A patch that mixes oily and charged side chains poses an awkward problem for a binder. It has to cover the hydrophobic groups while giving any polar group it buries a partner as good as the water it displaces. The site considered here, on an NlpC/P60 domain-containing protein, is such a patch, with leucines and a phenylalanine among aspartates and arginines on a stretch of helix and the nearby loops.

The target sequence: MPWTDDYIGLPFLADGRSRAGLDCWGLVRLVYFDRLGIDLPSKAGIYRDGSRDTLREIAAAMEAEAAKWRQVDDPRDCDVILMRSGPLHCHVGLWVGRNAMLHIMAGIDSTVEPIASLRRRNTVVGYFRHD

The starting binder, a 120-residue nanobody: QVQLQESGGGLVQPGGSLRLSCAASGLSISTRAMSWYRQAPGKERELVATTAADGIRKQYADSVKGRFTISRDNAKNTVSLQMNSLKPEDTAVYYCNLRYSLDGGRKDYWGQGTQVTVSS

Predicted structure:
């Protein structure tokens, strides 16, 4: 069974940081703790509401975190994928082989999707590796 | 019930080698990073080495790089630490560590420890 099976079907919760509820960063943080032994910053408290200012703040925080990592052209298992839908909506997930992404977002439980399916509504900003 | 049991410690002369082993039960380690820590008397527990779940990414404390090698055998549910070129400053109790995420947060599991003594 692929390791991603342990992370499919987890419920969404804005600002969530546990298996009982996660947002997109929370899922990345959960997997990094479990599989890599890396304790990523929590960043709790930035997901206040759905306002334009909150979305801008979230996008800036995700881009600032990604800038600390090494950008790569050939992603590998557990590399972070940063995506954007327009200027305000940022999204992160994990590259998990076969050019697929493990991720979660409002309205869906965590799942694995082909990146090609996500590209219809999103732009891949880049792939980022934590050293 | 998750349990970790270390073995392989002992008394060895400087320059010698030991291989520590940690057997896990109650949880498959194949999905989790595994680590070795050590604690010398009067000192805080310090990280020695970590191996990611797939056994590919490994991290070592600077003081042991090139001398120690962490490895895992997911089929046997064990993690090992090969310790070469041992020095007196490596004397410590060595602990196996497994980290686990729960609905209510994070948990560390620790073994009972195995004593390594490097003395001439």
């Amino acid at each position: 069974m692929p390791w991603t099976d342990d992370y499919i079907g987890l419920p969404f919760l804005a600002d969530g940081r546990s298996r009982a509820g996660l947002d997109c960063w929370g899922l990345v943080r959960l997997v990094y703790f479990d599989r890599l032994g890396i304790d990523l910053p929590s960043k709790a408290g930035i997901y206040r509401d759905g306002s334009r200012d909150t979305l801008r703040e979230i996008a800036a925080a995700m881009e600032a975190e990604a800038a600390k990592w090494r950008q790569v052209d050939d992603p590998r298992d557990c590399d972070v994928i940063l995506m954007r839908s327009g200027p305000l909506h940022c999204h992160v997930g994990l590259w998990v082989g076969r050019n697929a992404m493990l991720h979660i977002m409002a309205g869906i439980d965590s799942t694995v999707e082909p990146i090609a399916s996500l590209r219809r509504r999103n732009t891949v900003v880049g792939y980022f590796r934590h050293d | 019930q998750v349990q970790l049991q270390e073995s392989g410690g002992g008394l060895v002369q400087p320059g010698g080698s030991l291989r520590l082993s940690c057997a896990a039960s109650g949880l498959s380690i194949s999905t989790r990073a595994m680590s070795w820590y050590r604690q010398a008397p009067g000192k805080e527990r310090e990280l020695v080495a970590t191996t990611a779940a797939d056994g590919i990414r490994k991290q070592y404390a600077d003081s042991v790089k090139g001398r120690f090698t962490i490895s895992r055998d997911n089929a046997k549910n064990t993690v090992s630490l090969q310790m070469n070129s041992l020095k007196p400053e490596d004397t410590a109790v060595y602990y196996c560590n497994l980290r686990y995420s729960l609905d209510g947060g994070r948990k560390d599991y620790w073994g009972q420890g195995t004593q390594v003594t490097v003395s001439s």

Residues are numbered sequentially along each chain, not by an antibody scheme. A script chose the edits, making each mutant from the best design so far. All structures and binding changes were computed, not measured.

## Mutant 1: Arg57 to Ile

The binder's Arg57, in CDR2, rested against the target's Leu36. Changing it to Ile seemed to hurt predicted binding, and the edit was dropped. The mutant could not be placed reliably on the target, so no contacts explain the loss. Isoleucine might look a natural partner for leucine, but its branched shape may have fitted poorly here.

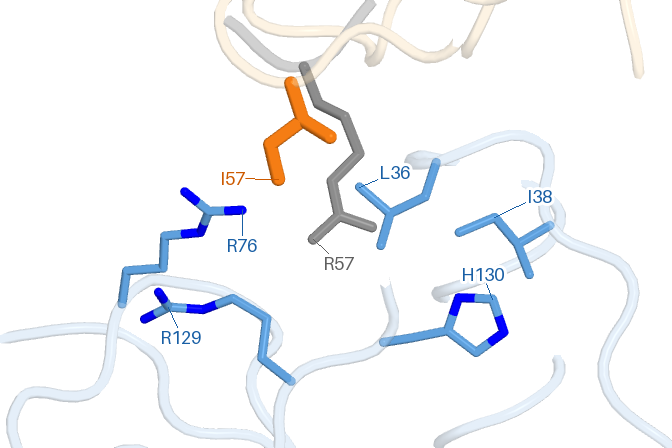
Arg57 to Ile, with the old side chain in gray, the new one in orange, and target residues including Leu36, Ile38 and His130 in blue. Dashes in these pictures mark polar contacts in a single prediction; some don't hold up in repeat predictions, and the text doesn't count them.

## Mutant 2: Ser101 to Lys

Ser101, in CDR3, hydrogen-bonded to the target's Asp34 through both its backbone and its side chain. With Lys in its place, the binder was predicted to fall far short of the best design so far. No dependable pose emerged. Lysine could in principle pair with aspartate, but its long chain probably could not reproduce the close-range bond of a small hydroxyl.

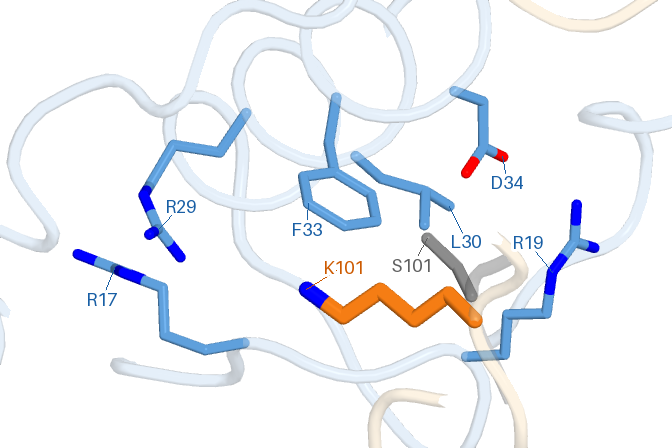
Ser101 to Lys, with the target's Arg19, Leu30, Phe33 and Asp34.

## Mutant 3: Ser30 to Gly and Ser101 to Lys

This mutant combined an edit at CDR1's Ser30, which had no consistent contact with the target, with the same replacement of Ser101, the partner of the target's Asp34. The pair sharply reduced predicted binding and was discarded. The pose was again uncertain. Lys101 alone had produced a large loss, so Gly30 offered no apparent rescue, and its own effect remained unknown.

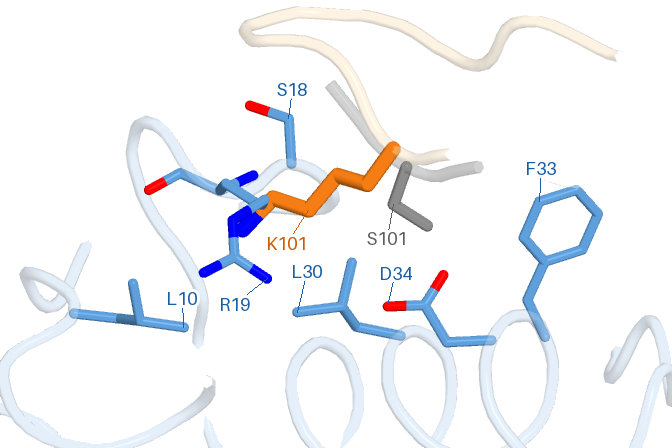
Ser101 to Lys, with the mutant laid onto the earlier design's pose near the target's Arg19, Leu30 and Asp34.

## Mutant 4: Thr50 to Ala

Thr50, in CDR2, only grazed the target's Leu36. The prediction was that Ala here would impair engagement, so threonine stayed. There was no trustworthy pose to inspect, and such a light contact hardly explains the result. Threonine, which suits beta strands, may have helped support CDR2.

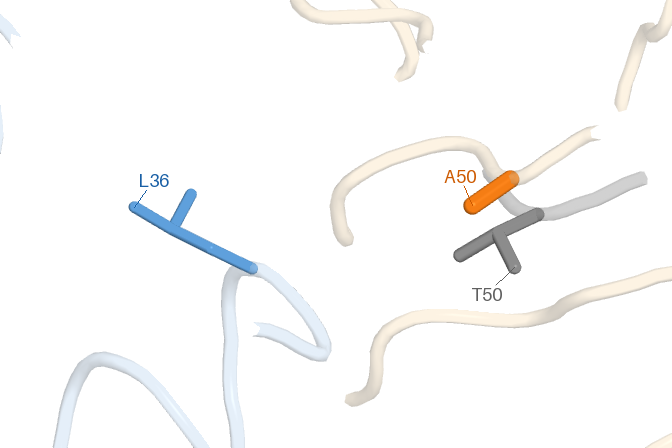
Thr50 to Ala, beside the target's Leu36.

## Mutant 5: Thr50 to Asn and Arg99 to Leu

Here Thr50, at the edge of the target's Leu36, was replaced along with CDR3's Arg99, which lay against the target's Phe33 and hydrogen-bonded to the backbone of its Gly37. Against the best design so far, still the starting one, the pair lost on predicted binding. Its position on the target was unresolved. Leucine cannot make arginine's side-chain hydrogen bond, but position 50 had already proved sensitive, so either edit could have been responsible.

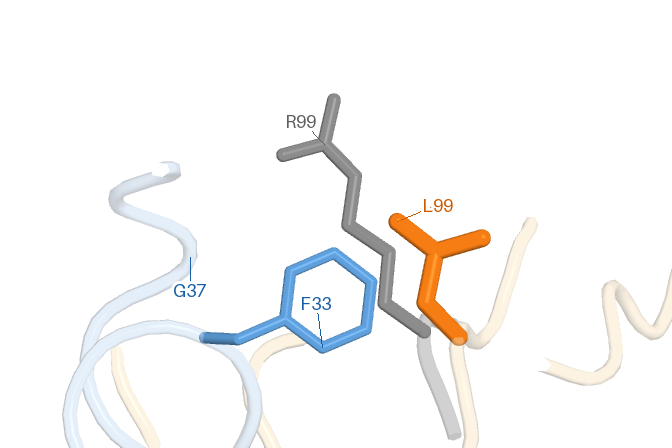
Arg99 to Leu, with the target's Phe33 and Gly37.

## Mutant 6: Arg32 to Asn

Arg32, in CDR1, leaned on the target's Asp34 without forming a salt bridge. The model suggested that Asn enhanced recognition, and this mutant became the best design so far. Asn32 only brushed Asp34, while the binder's Arg99 gained contact with the target's Gly37. Removing a bulky side chain may have let the neighbouring CDR3 settle closer.

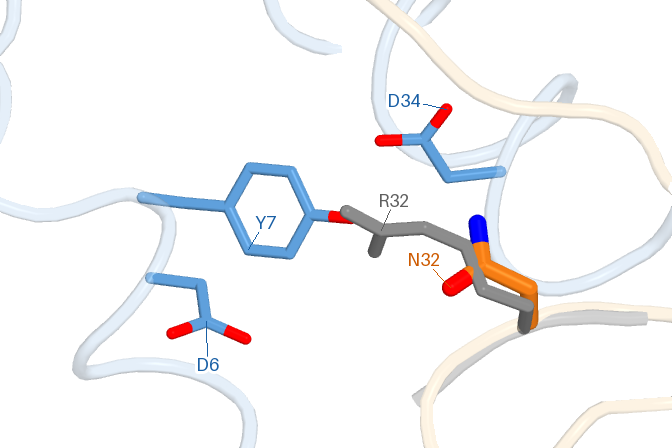
Arg32 to Asn, with the target's Asp6, Tyr7 and Asp34.

## Mutant 7: Gly104 to Asp

Gly104, in CDR3, made no regular contact with the target. Changing it to Asp seemed to help predicted binding, and the edit was carried forward with Asn32. Asp104 merely skimmed the target's Ser18, but the binder's Asp103 gained a backbone-to-backbone hydrogen bond with the target's Ala20. Glycine is unusually flexible, so giving this position a side chain may have steadied the loop.

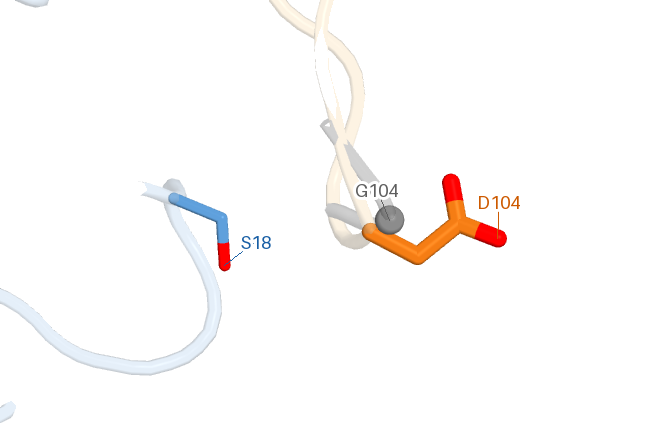
Gly104 to Asp, near the target's Ser18.

## Mutant 8: Ser101 to Lys in the updated design

Ser101 now nestled against the target's Arg19 and Leu30 while keeping both hydrogen bonds to its Asp34. With Lys in place, the binder underperformed the best design so far by a wide predicted margin. No reliable pose was found. The serine's surroundings suggested a tight space, where lysine would add both bulk and a positive charge near Arg19.

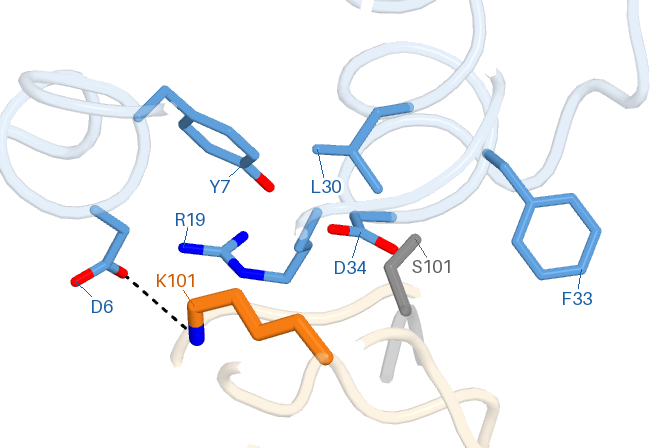
Ser101 to Lys, with the target's Tyr7, Arg19, Leu30 and Asp34.

## Mutant 9: Ser101 to Pro

The same serine, tucked beside the target's Arg19 and Leu30 and bonded to its Asp34, was next changed to Pro. This greatly reduced predicted binding, and serine was retained. The model could not settle on a pose. Proline is compact but has neither a hydroxyl nor a backbone NH, and it constrains the loop. Together with the lysine results, this suggested that hydrogen-bond geometry mattered here.

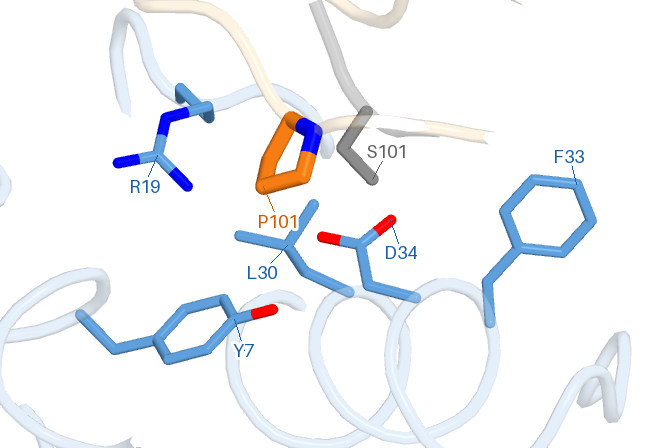
Ser101 to Pro, with the target's Arg19, Leu30, Phe33 and Asp34.

## Mutant 10: Asn32 to Gly and Asp103 to Asn

The binder's Asn32 lightly touched the target's Asp34, while its Asp103 made backbone hydrogen bonds with the target's Ser18 and Ala20. Taking on Gly32 and Asn103 was predicted to impair engagement severely, and neither was kept.

Gly32 still brushed Asp34, and Asn103 held the Ser18 bond but lost the one to Ala20. The binder's Arg99 also stopped resting on the target's Gly37, and Ser101 drew away from the target's Arg19. A looser CDR1 or the lost negative charge near this arginine-rich loop could be to blame, but the two edits were not separated.

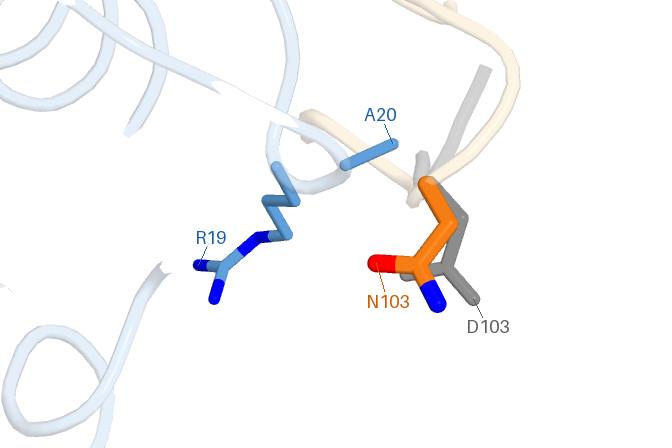
Asp103 to Asn, with the target's Arg19 and Ala20.

## Mutant 11: Tyr100 to Ile

Tyr100, in CDR3, made only glancing contact with the target's Phe33 and Asp34. Against the best design so far, Ile tied on predicted binding and was not adopted. It touched the same residues just as lightly, suggesting that the aromatic ring contributed little. The binder's Arg99 lost its hydrogen bond and packing with the target's Gly37 at no evident cost.

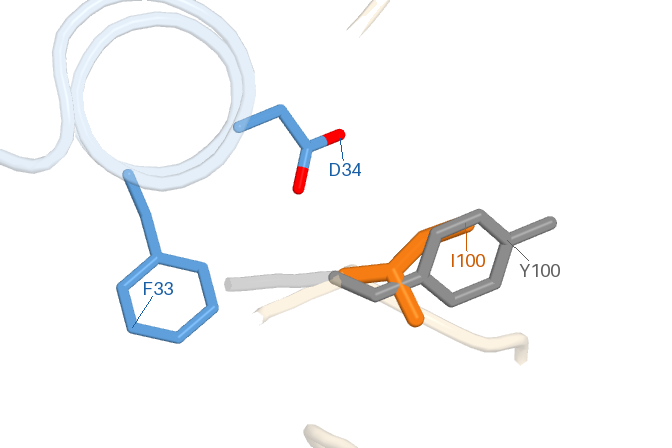
Tyr100 to Ile, with the target's Phe33 and Asp34.

## Mutant 12: Arg106 to Leu and Asp108 to His

CDR3's Arg106 lay on the target's Phe33 and formed a salt bridge with its Asp39, but also sat near the like charge of its Arg29. The binder's Asp108 just reached Phe33. The model suggested that Leu106 and His108 together enhanced recognition, making this the best design so far.

Leu106 fitted against the target's Leu30 and Phe33, and His108 also pressed on Phe33. Arg99 took over the salt bridge with Asp39. Ser101 gained backbone and side-chain hydrogen bonds to the target's Arg19, although Asp103 lost its backbone bond to the target's Ala20. Better hydrophobic coverage and less charge repulsion probably helped, though neither edit can be credited alone.

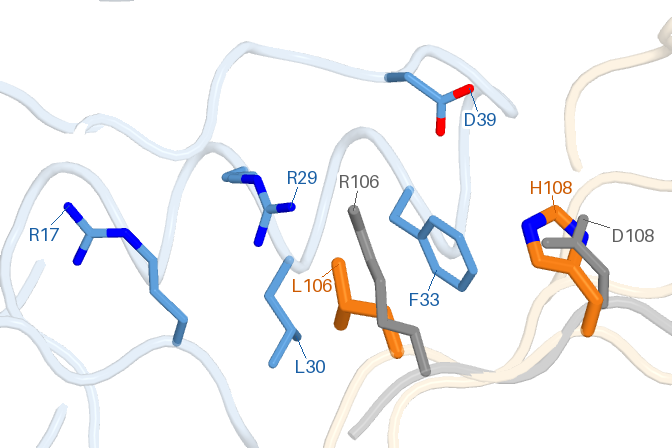
Arg106 to Leu and Asp108 to His, with the target's Arg29, Leu30, Phe33 and Asp39.

## Mutant 13: Arg57 to Ser

By now the binder's Arg57 both touched the target's Leu36 and hydrogen-bonded to the backbone of its His130. Changing it to Ser seemed to do nothing to predicted binding, so arginine stayed. Ser57 made no lasting contact, implying that those interactions were dispensable. The earlier loss with isoleucine may therefore have reflected that residue's poor fit, although it was tested in a different background.

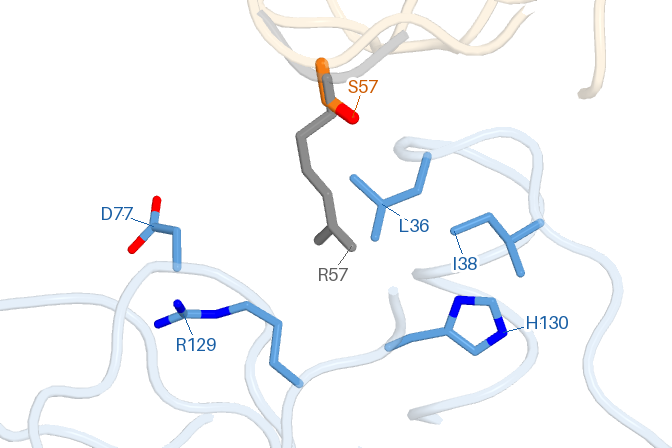
Arg57 to Ser, with the target's Leu36, Asp77 and His130.

## Mutant 14: Asp104 to Val

The binder's Asp104 sat at the fringe of the target's Ser18. With Val in place, the binder matched the best design so far in predicted binding, and the edit was not kept. Val104 grazed Ser18 too, while Ser101 lost its backbone bond to the target's Arg19. The tie suggested that the earlier gain at position 104 came from replacing glycine more than from adding a charge.

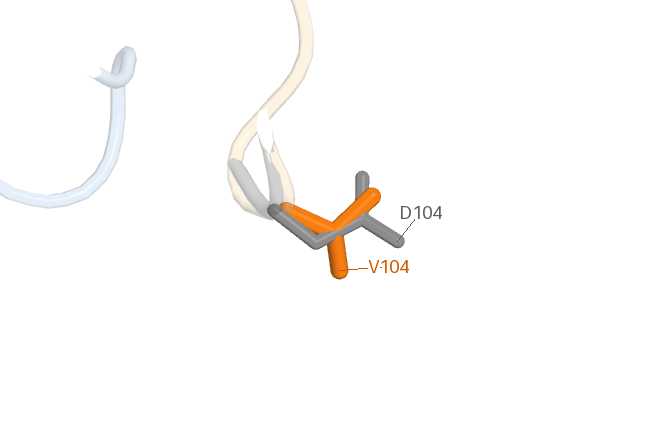
Asp104 to Val, with no target residue close enough to be drawn.

## Mutant 15: Ala33 to Gly

Ala33, in CDR1, made a backbone-to-backbone hydrogen bond with the target's Asp34 and sat against its Leu36. The Gly mutant cut predicted binding heavily and was set aside.

Gly33 kept the Asp34 bond and added one to the backbone of the target's Arg35, but lost Leu36. Elsewhere, the binder's Arg57 switched its bond from the target's His130 to Asp77, and the binder's Gln59 reached Ile38 and His130. Ser101 lost its backbone bond to the target's Arg19, and Asp103 came off the target's Ala20. The alanine methyl probably provided both packing and rigidity, which the new contacts could not replace.

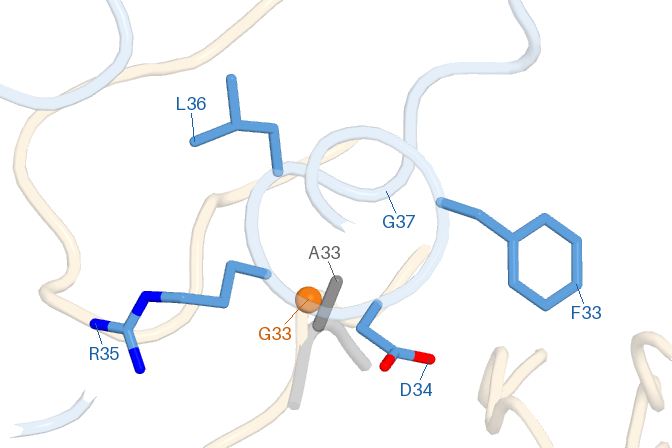
Ala33 to Gly, with the target's Asp34, Arg35 and Leu36.

## What this target wants from a binder

The best design overall was mutant 12, carrying Arg32 to Asn, Gly104 to Asp, Arg106 to Leu and Asp108 to His. It was predicted to bind far better than the start, with a confidently modelled interface.

Its sequence: QVQLQESGGGLVQPGGSLRLSCAASGLSISTNAMSWYRQAPGKERELVATTAADGIRKQYADSVKGRFTISRDNAKNTVSLQMNSLKPEDTAVYYCNLRYSLDDGLKHYWGQGTQVTVSS

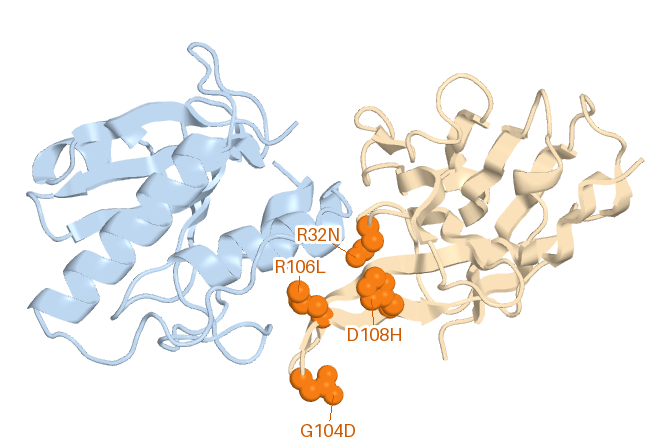
The whole final complex, with the target in pale blue, the binder in pale orange, and the side chains that differ from the start as orange spheres.

The predictions favored small, precisely placed residues at the centre. Ser101 hydrogen-bonded to the target's Asp34 and Arg19, while Ala33 bonded to Asp34 and joined Ala52 against the target's Leu36. Backbone hydrogen bonds extended this grip, from the binder's Ala53, Leu102 and Asp103 to the target's Arg35, Arg19 and Ser18, respectively.

Around the target's Leu30 and Phe33, they favored the hydrophobic Leu106 paired with the ring of His108, with Arg99 supplying the positive charge for the target's Asp39. They also preferred Asn to Arg at binder position 32, and a side chain, acidic or not, at 104. Position 100 tolerated Ile, and 57 tolerated Ser.

The predictions argued against Lys or Pro at 101, Gly at 33, Ile at 57 and Ala at 50. Asn50 with Leu99 and Gly32 with Asn103 were disfavored as pairs, leaving their individual effects open.